# Fitting a minibinder to ribonuclease VapC

How does a small protein cover greasy side chains while satisfying the charges beside them? This site on ribonuclease VapC poses that problem, mixing leucines, methionines and alanines with acidic residues and exposed backbone.

The target sequence: MIILDTNVVSELMKAEPDEQVIAWLGQQPVASLFTTTITQAEIFYGLSLLPEGRRKQALLEAANLMFIEDLADRILSFDASAAMSYSDILGERRRAGKTMSQFNAQIAAIAQSRGAKLATRNVKDFIDSGIDIVDPWRR

The starting 80-residue binder: MSREYISLWVPLNRDRSALVEIPLLSEDEEKRLRYGEELGELYREFKKALKDGASSEEEQEEALRRFVERVEELADEIER

Computed backbone of the complex, before any changes:
């Protein structure tokens, strides 16, 4: 199980996705790709801020295909199990002398509660949190 | 379902992008690593074809069709 964080999902929705990310995607088992309701909320909120026009409509179409079709049954929620992991995630960061945003802590908590890896470009936002991290741009 | 897909945007020109479906394979790790490497190469070649030669919408659509066809052929070859 690999959870795609917001910057990975955003890359897949871009007009010109990075070729290393596309190569990395092709290496993954199809059943292993997940995302979160946290990422879903961030993506759709970011789209709501765009001016009306063809670009916004194209991105809304891409986001709907991603979340409603491609990943429909693989969108993980911040549930009670993840809530129990949340304090452990923040505890590990605090012991390392680091802070973590609430959204990142929730994503990391979902990953820990499921024994999942997290795919992210922002490795330093998640390092020392007690989860396995993969950077699609570097592998 | 024999094959699953994920949707990606790919550029055609400054003003247009196309939505394509990319196969994701349920093969073993060695085959998936080969597929991922060759998929990345096909995407790079597609981008180069757009930059070097596809000046009309017709040529851009043809480059897109060839990219999609080559990706499907690659997936078929890996799955054999």
């Amino acid at each position: 199980m690999i959870i795609l964080d917001t910057n990975v999902v955003s890359e897949l929705m871009k007009a010109e996705p990075d070729e290393q990310v596309i190569a990395w995607l092709g290496q993954q088992p199809v059943a292993s790709l997940f995302t979160t309701t946290i990422t879903q909320a961030e993506i759709f909120y970011g789209l709501s801020l765009l001016p009306e026009g063809r670009r916004k409509q194209a991105l809304l179409e891409a986001a709907n295909l991603m979340f409603i079709e491609d990943l429909a049954d693989r969108i993980l929620s911040f549930d009670a199990s993840a809530a129990m992991s949340y304090s452990d995630i923040l505890g590990e960061r605090r012991r390392a002398g680091k802070t973590m945003s609430q959204f990142n802590a929730q994503i990391a908590a979902i990953a820990q509660s499921r024994g999942a890896k997290l795919a992210t470009r922002n490795v330093k936002d998640f390092i020392d949190s007690g989860i396995d991290i993969v950077d699609p741009w570097r592998r | 379902m024999s094959r699953e897909y994920i949707s990606l945007w790919v550029p055609l020109n400054r003003d247009r992008s196309a939505l394509v479906e990319i196969p994701l394979l349920s093969e073993d790790e060695e085959k998936r690593l080969r597929y991922g490497e060759e998929l990345g190469e096909l995407y790079r070649e597609f981008k180069k074809a757009l930059k070097d030669g596809a000046s009309s919408e017709e040529e851009q659509e043809e480059a897109l069709r060839r990219f999609v066809e080559r990706v499907e052929e690659l997936a078929d070859e890996i799955e054999r």

Every structure and binding outcome here was computed, and none was measured. A script chose the mutations, applying each set to the best design so far.

## The second strand and the acidic edge

The first design put arginine in place of binder Glu21, a second-strand residue with no lasting target contact. Through this mutation, predicted affinity rose. Arg21 formed a salt bridge with target Asp70, and binder Trp9 gained a backbone hydrogen bond with target Leu12. A positive charge probably suited this acidic edge, and Arg21 was carried forward.

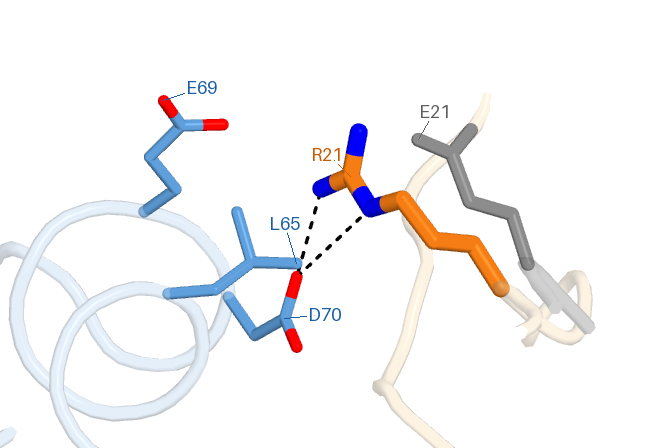
Arginine (orange) in place of binder Glu21 (gray), with target Leu65, Glu69 and Asp70 (blue). Each close-up shows one of several predicted models, with close polar atoms joined by dashes; the text counts only contacts that most of the models share.

## The first helix and the loop before it

Binder Tyr35, in the first helix, rested against target Gly26. Phenylalanine in its place: likely a poorer binder than the best design so far, by prediction. The ring still met Gly26, so the contacts did not explain why losing the hydroxyl mattered.

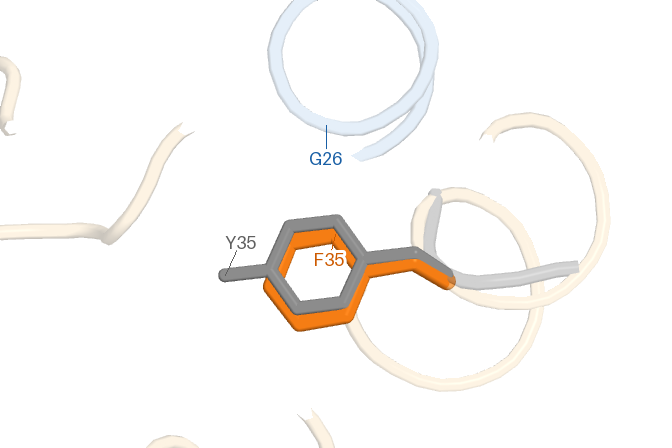
Phenylalanine in place of binder Tyr35, with target Gly26.

Next came serine in place of binder Leu25, a loop residue whose backbone hydrogen-bonded to that of target Val30. Once this mutation was made, the binder was expected to grip far more loosely. The bond disappeared, and serine only grazed the target. Leucine may have held the loop in position for backbone pairing.

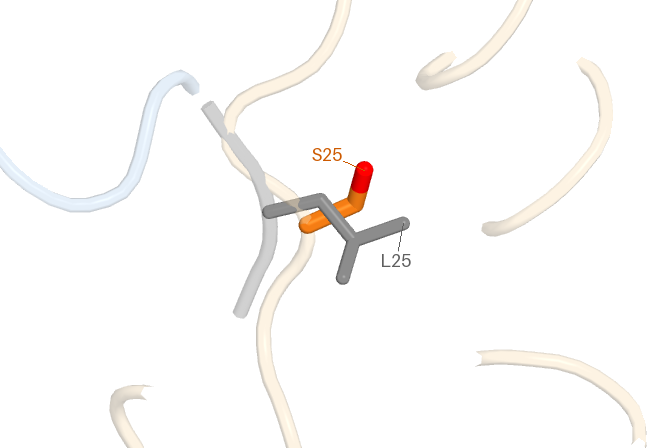
Serine in place of binder Leu25, with no target residue near enough to draw.

Binder Gly40, in the first helix, brushed target Ala23. With alanine in its place, the modelled binder appeared to match the best design so far. The added methyl settled against Ala23 without evident benefit, and glycine stayed.

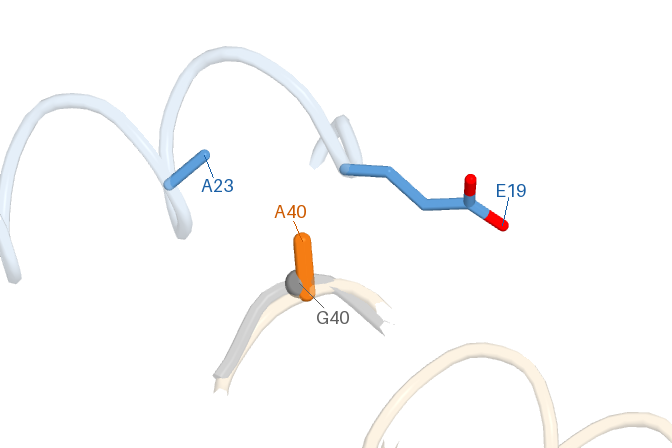
Alanine in place of binder Gly40, with target Glu19 and Ala23.

## Across the strands and the helix face

Another design put phenylalanine in place of binder Ser17, a second-strand residue then without a regular target partner. According to the prediction, it bound worse. The ring only skimmed target Arg55, and binder Lys47 lost its salt bridge to target Glu16, suggesting that the bulk disturbed nearby polar contacts.

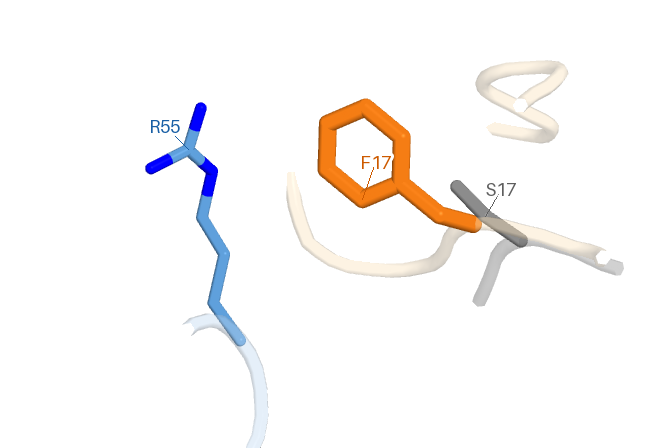
Phenylalanine in place of binder Ser17, with target Arg55.

Glycine went in place of binder Tyr43, which reached from the helix to target Pro17, Glu19 and Ile22 and hydrogen-bonded to the Pro17 backbone. Predicted affinity afterward stood far below that of the best design so far. All those contacts vanished. Removing the ring probably left a hollow, and glycine may also have loosened the helix.

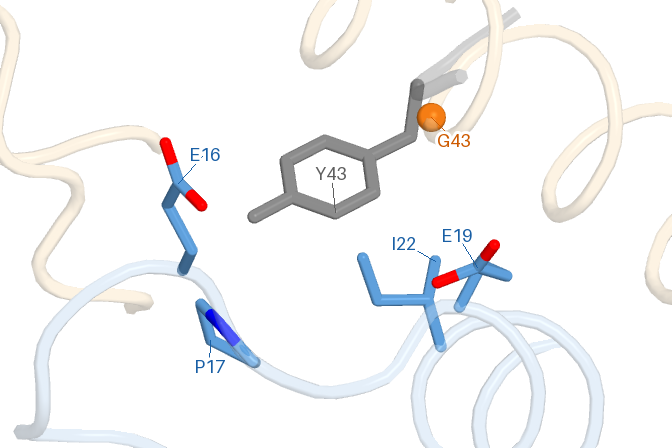
Glycine in place of binder Tyr43, with target Glu16, Pro17, Glu19 and Ile22.

On the same helix, binder Arg32 lay against target Gln27 and Pro29 and hydrogen-bonded to the Gln27 backbone. The binder was modified with lysine in its place, and its computed affinity fell sharply. No reliable bound arrangement emerged. Since lysine kept the charge, arginine's reach and flat, hydrogen-bonding tip were probably what counted.

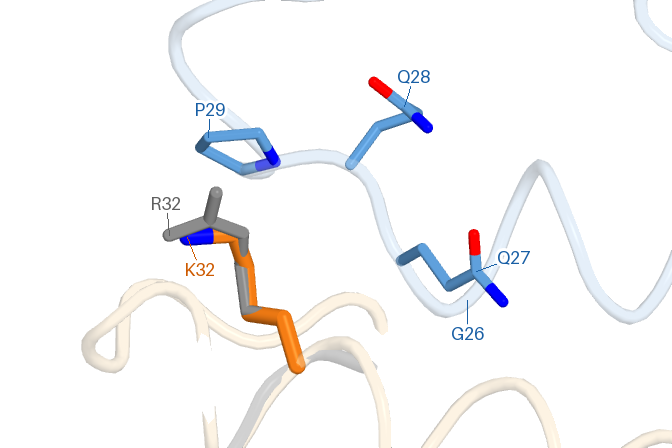
Lysine in place of binder Arg32, with target Gly26 through Pro29.

Binder Leu19, on the second strand, covered target Ala62 and Leu65. Alanine in its place: a predicted step down in binding. The methyl scarcely reached Leu65, probably leaving this nonpolar patch underfilled, and binder Lys47 lost its bridge to target Glu16.

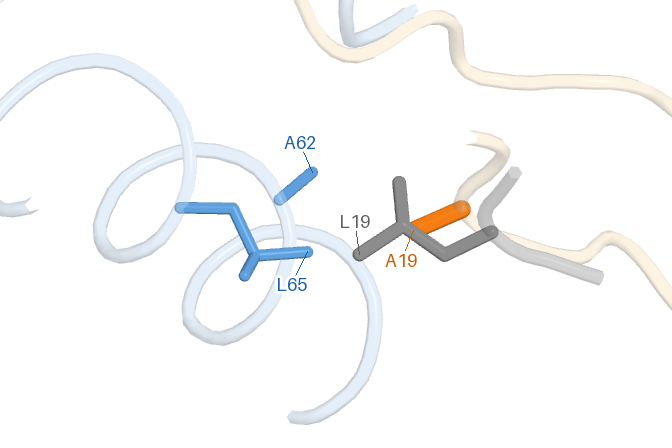
Alanine in place of binder Leu19, with target Ala62 and Leu65.

## The strands and the Val30 patch

One design combined phenylalanine in place of binder Leu8, aspartate in place of Arg21 and glycine in place of Leu25. On the target, the old residues had touched Pro17 and Ile22, bridged to Asp70 and paired with the Val30 backbone, respectively. Once these mutations were made, the predicted grip was far looser. The binder could not be placed with confidence. Repulsion between binder Asp21 and target Asp70 was plausible, but no single mutation could be blamed.

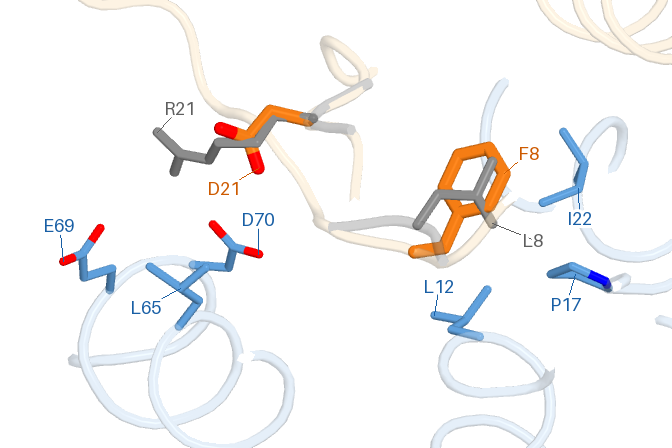
Phenylalanine and aspartate in place of binder Leu8 and Arg21, with target Leu12, Pro17, Ile22, Leu65, Glu69 and Asp70.

Binder Leu24, in the loop, leaned on target Val30. With lysine in its place, the modelled binder appeared to fall far short of the best design so far. Lysine still touched Val30 and hydrogen-bonded to the backbone of target Leu25 and Gln28, but the loop's backbone bond to Val30 and the bridge to target Glu16 were lost. The new bonds may have pulled the loop out of position.

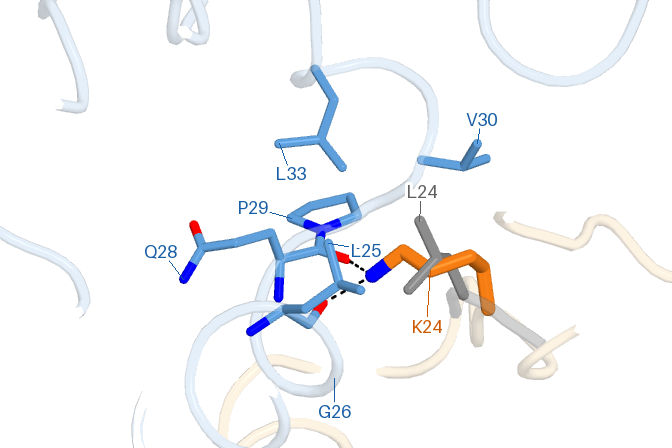
Lysine in place of binder Leu24, with target Leu25, Gln28 and Val30.

## The first strand and the helix center

The next design had phenylalanine in place of binder Trp9, glutamate in place of Asp15 and asparagine in place of Asp28. Trp9, on the first strand, had touched target Met13, Lys14, Ala58 and Ala62, while the other two sat in loops without persistent target contacts. According to the prediction, this variant bound better. Phe9 kept the backbone bond to target Leu12 and traded Lys14 for Leu59, while the loop residues stayed unengaged. The smaller ring may have fitted more snugly, though its effect was not isolated. All three mutations were kept.

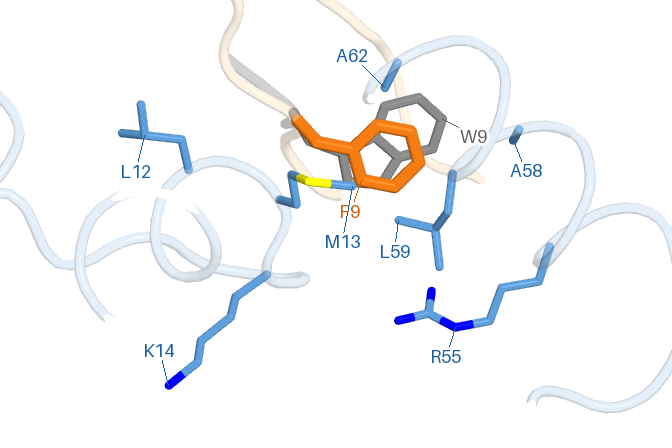
Phenylalanine in place of binder Trp9, with target Leu12, Met13, Lys14, Ala58, Leu59 and Ala62.

Alanine was then retried in place of binder Gly40, which now grazed target Glu19 and Ala23. Computed affinity afterward stood above that of the best design so far, and Ala40 was retained. It nestled against Ala23, while binder Lys47 gained packing with Glu19. The same methyl had been neutral earlier, so any benefit from filling space or steadying the helix apparently depended on the surrounding design.

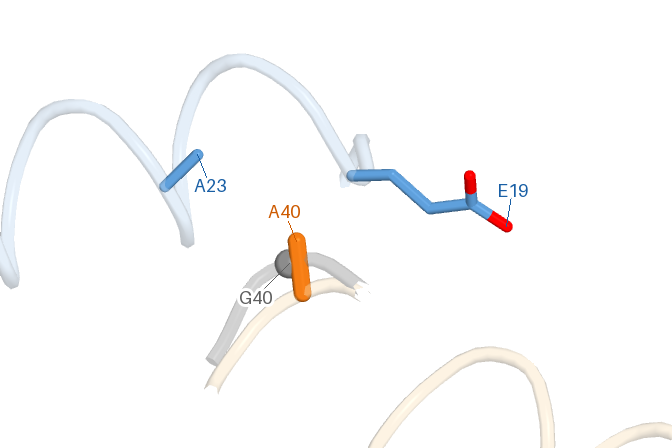
Alanine in place of binder Gly40, with target Glu19 and Ala23.

## Along the second strand

Binder Ser17 by now hydrogen-bonded to the backbone of target Ala15. Phenylalanine was again put in its place, and predicted affinity dropped steeply. The ring lay against target Arg55 and Ala58, but serine's bond was gone, as was that from binder Tyr43 to target Pro17. As before, bulk seemed to upset the polar contacts, despite new ones forming nearby.

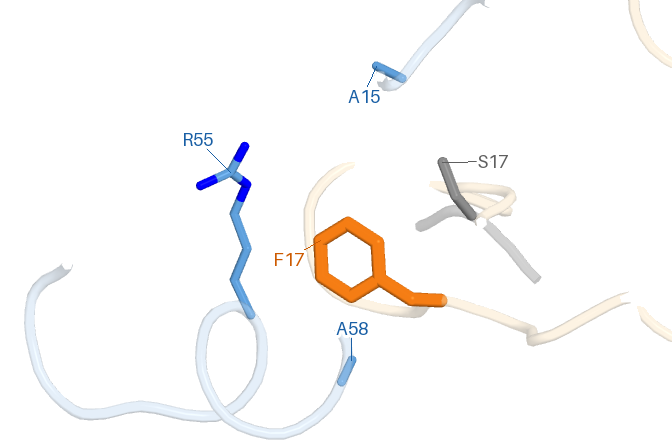
Phenylalanine in place of binder Ser17, with target Ala15, Arg55 and Ala58.

Binder Leu19 now rested on target Ala62. Isoleucine in its place: likely a weaker binder, as modelled. It reached target Glu61 and Leu65 as well, yet binder Lys47 lost its bridge to target Glu16, as it had with alanine here. Leucine's particular shape may have seated the strand better than either replacement.

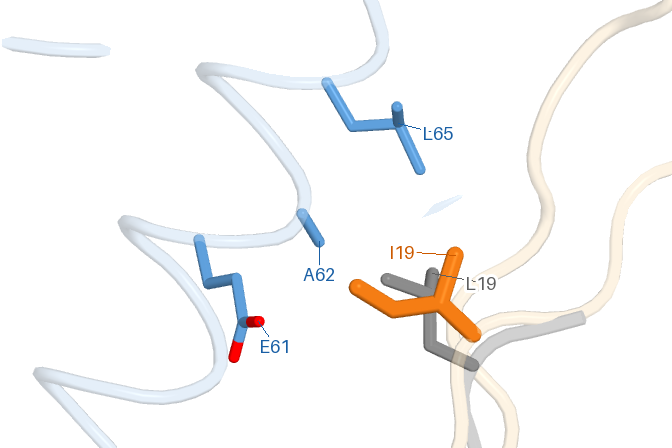
Isoleucine in place of binder Leu19, with target Glu61, Ala62 and Leu65.

## The amino-terminal segment and the helix

Another combination put aspartate in place of binder Glu4, proline in place of Arg32 and leucine in place of Ala40. On the target, Glu4 had reached from its loop to Val30 and Arg74, Arg32 had held Gln27 and Pro29, and Ala40 had met Ala23. Once these mutations were made, a much looser grip was expected. No trustworthy complex emerged. Proline could have distorted the helix, leucine crowded it or aspartate fallen short of Arg74, but these effects could not be separated.

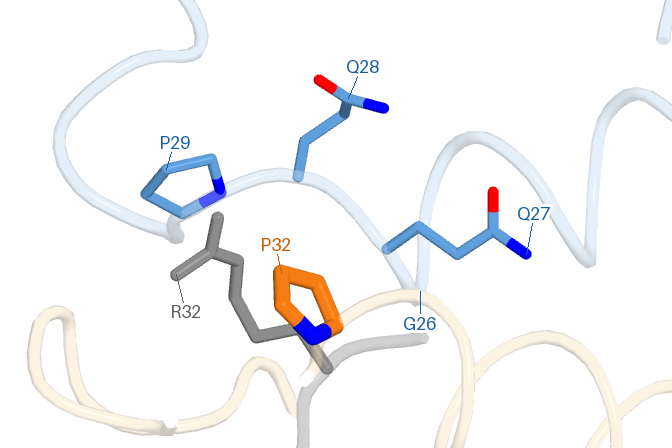
Proline in place of binder Arg32, laid onto the earlier design's pose, with target Gly26 through Pro29.

Binder Ile6, on the first strand, touched target Leu12. With valine in its place, the binder was predicted to trail the best design so far by a wide margin. Valine met target Leu25 instead, while binder Ser7 and Leu24 lost their packing against target Leu65 and Val30. Removing a single carbon apparently shifted the fit of both strand and loop.

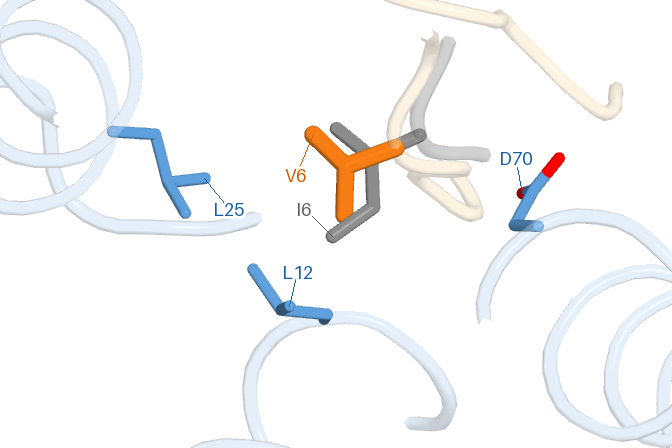
Valine in place of binder Ile6, with target Leu12, Leu25 and Asp70.

## The whole interface

The best design overall carried Phe9, Glu15, Arg21, Asn28 and Ala40. It had a confidently modelled interface and was predicted to bind far better than the start.

Its sequence: MSREYISLFVPLNRERSALVRIPLLSENEEKRLRYGEELAELYREFKKALKDGASSEEEQEEALRRFVERVEELADEIER

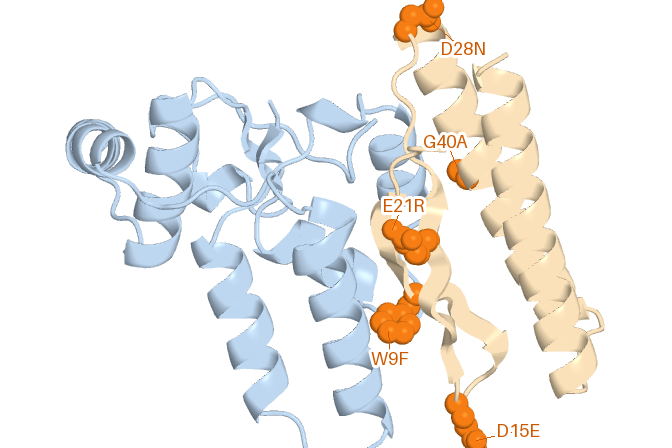
The final complex, with the target pale blue, the binder pale orange and side chains that differ from the start as orange spheres.

On the binder's strands, the predictions favored closely fitted nonpolar side chains: isoleucine at 6 against target Leu12, leucine at 19 against target Ala62, and an aromatic ring at 9, with phenylalanine supported only as part of a combination. They also favored a small, polar serine at 17 and arginine at 21, facing target Asp70.

In the binder's loop, they preferred leucines at 24 and 25 beside target Val30. Along its helix, they preferred arginine at 32, tyrosines at 35 and 43 and, in the later background, alanine at 40. Several poorer designs lost the bridge from binder Lys47 to target Glu16, although that position was never mutated.

The predictions argued against bulk at binder position 17, lysine at 24, serine at 25 and stripping the ring from 43. Even conservative swaps at 6, 19, 32 and 35 were disfavored, and new contacts often failed to repay the loss of existing hydrogen bonds and salt bridges.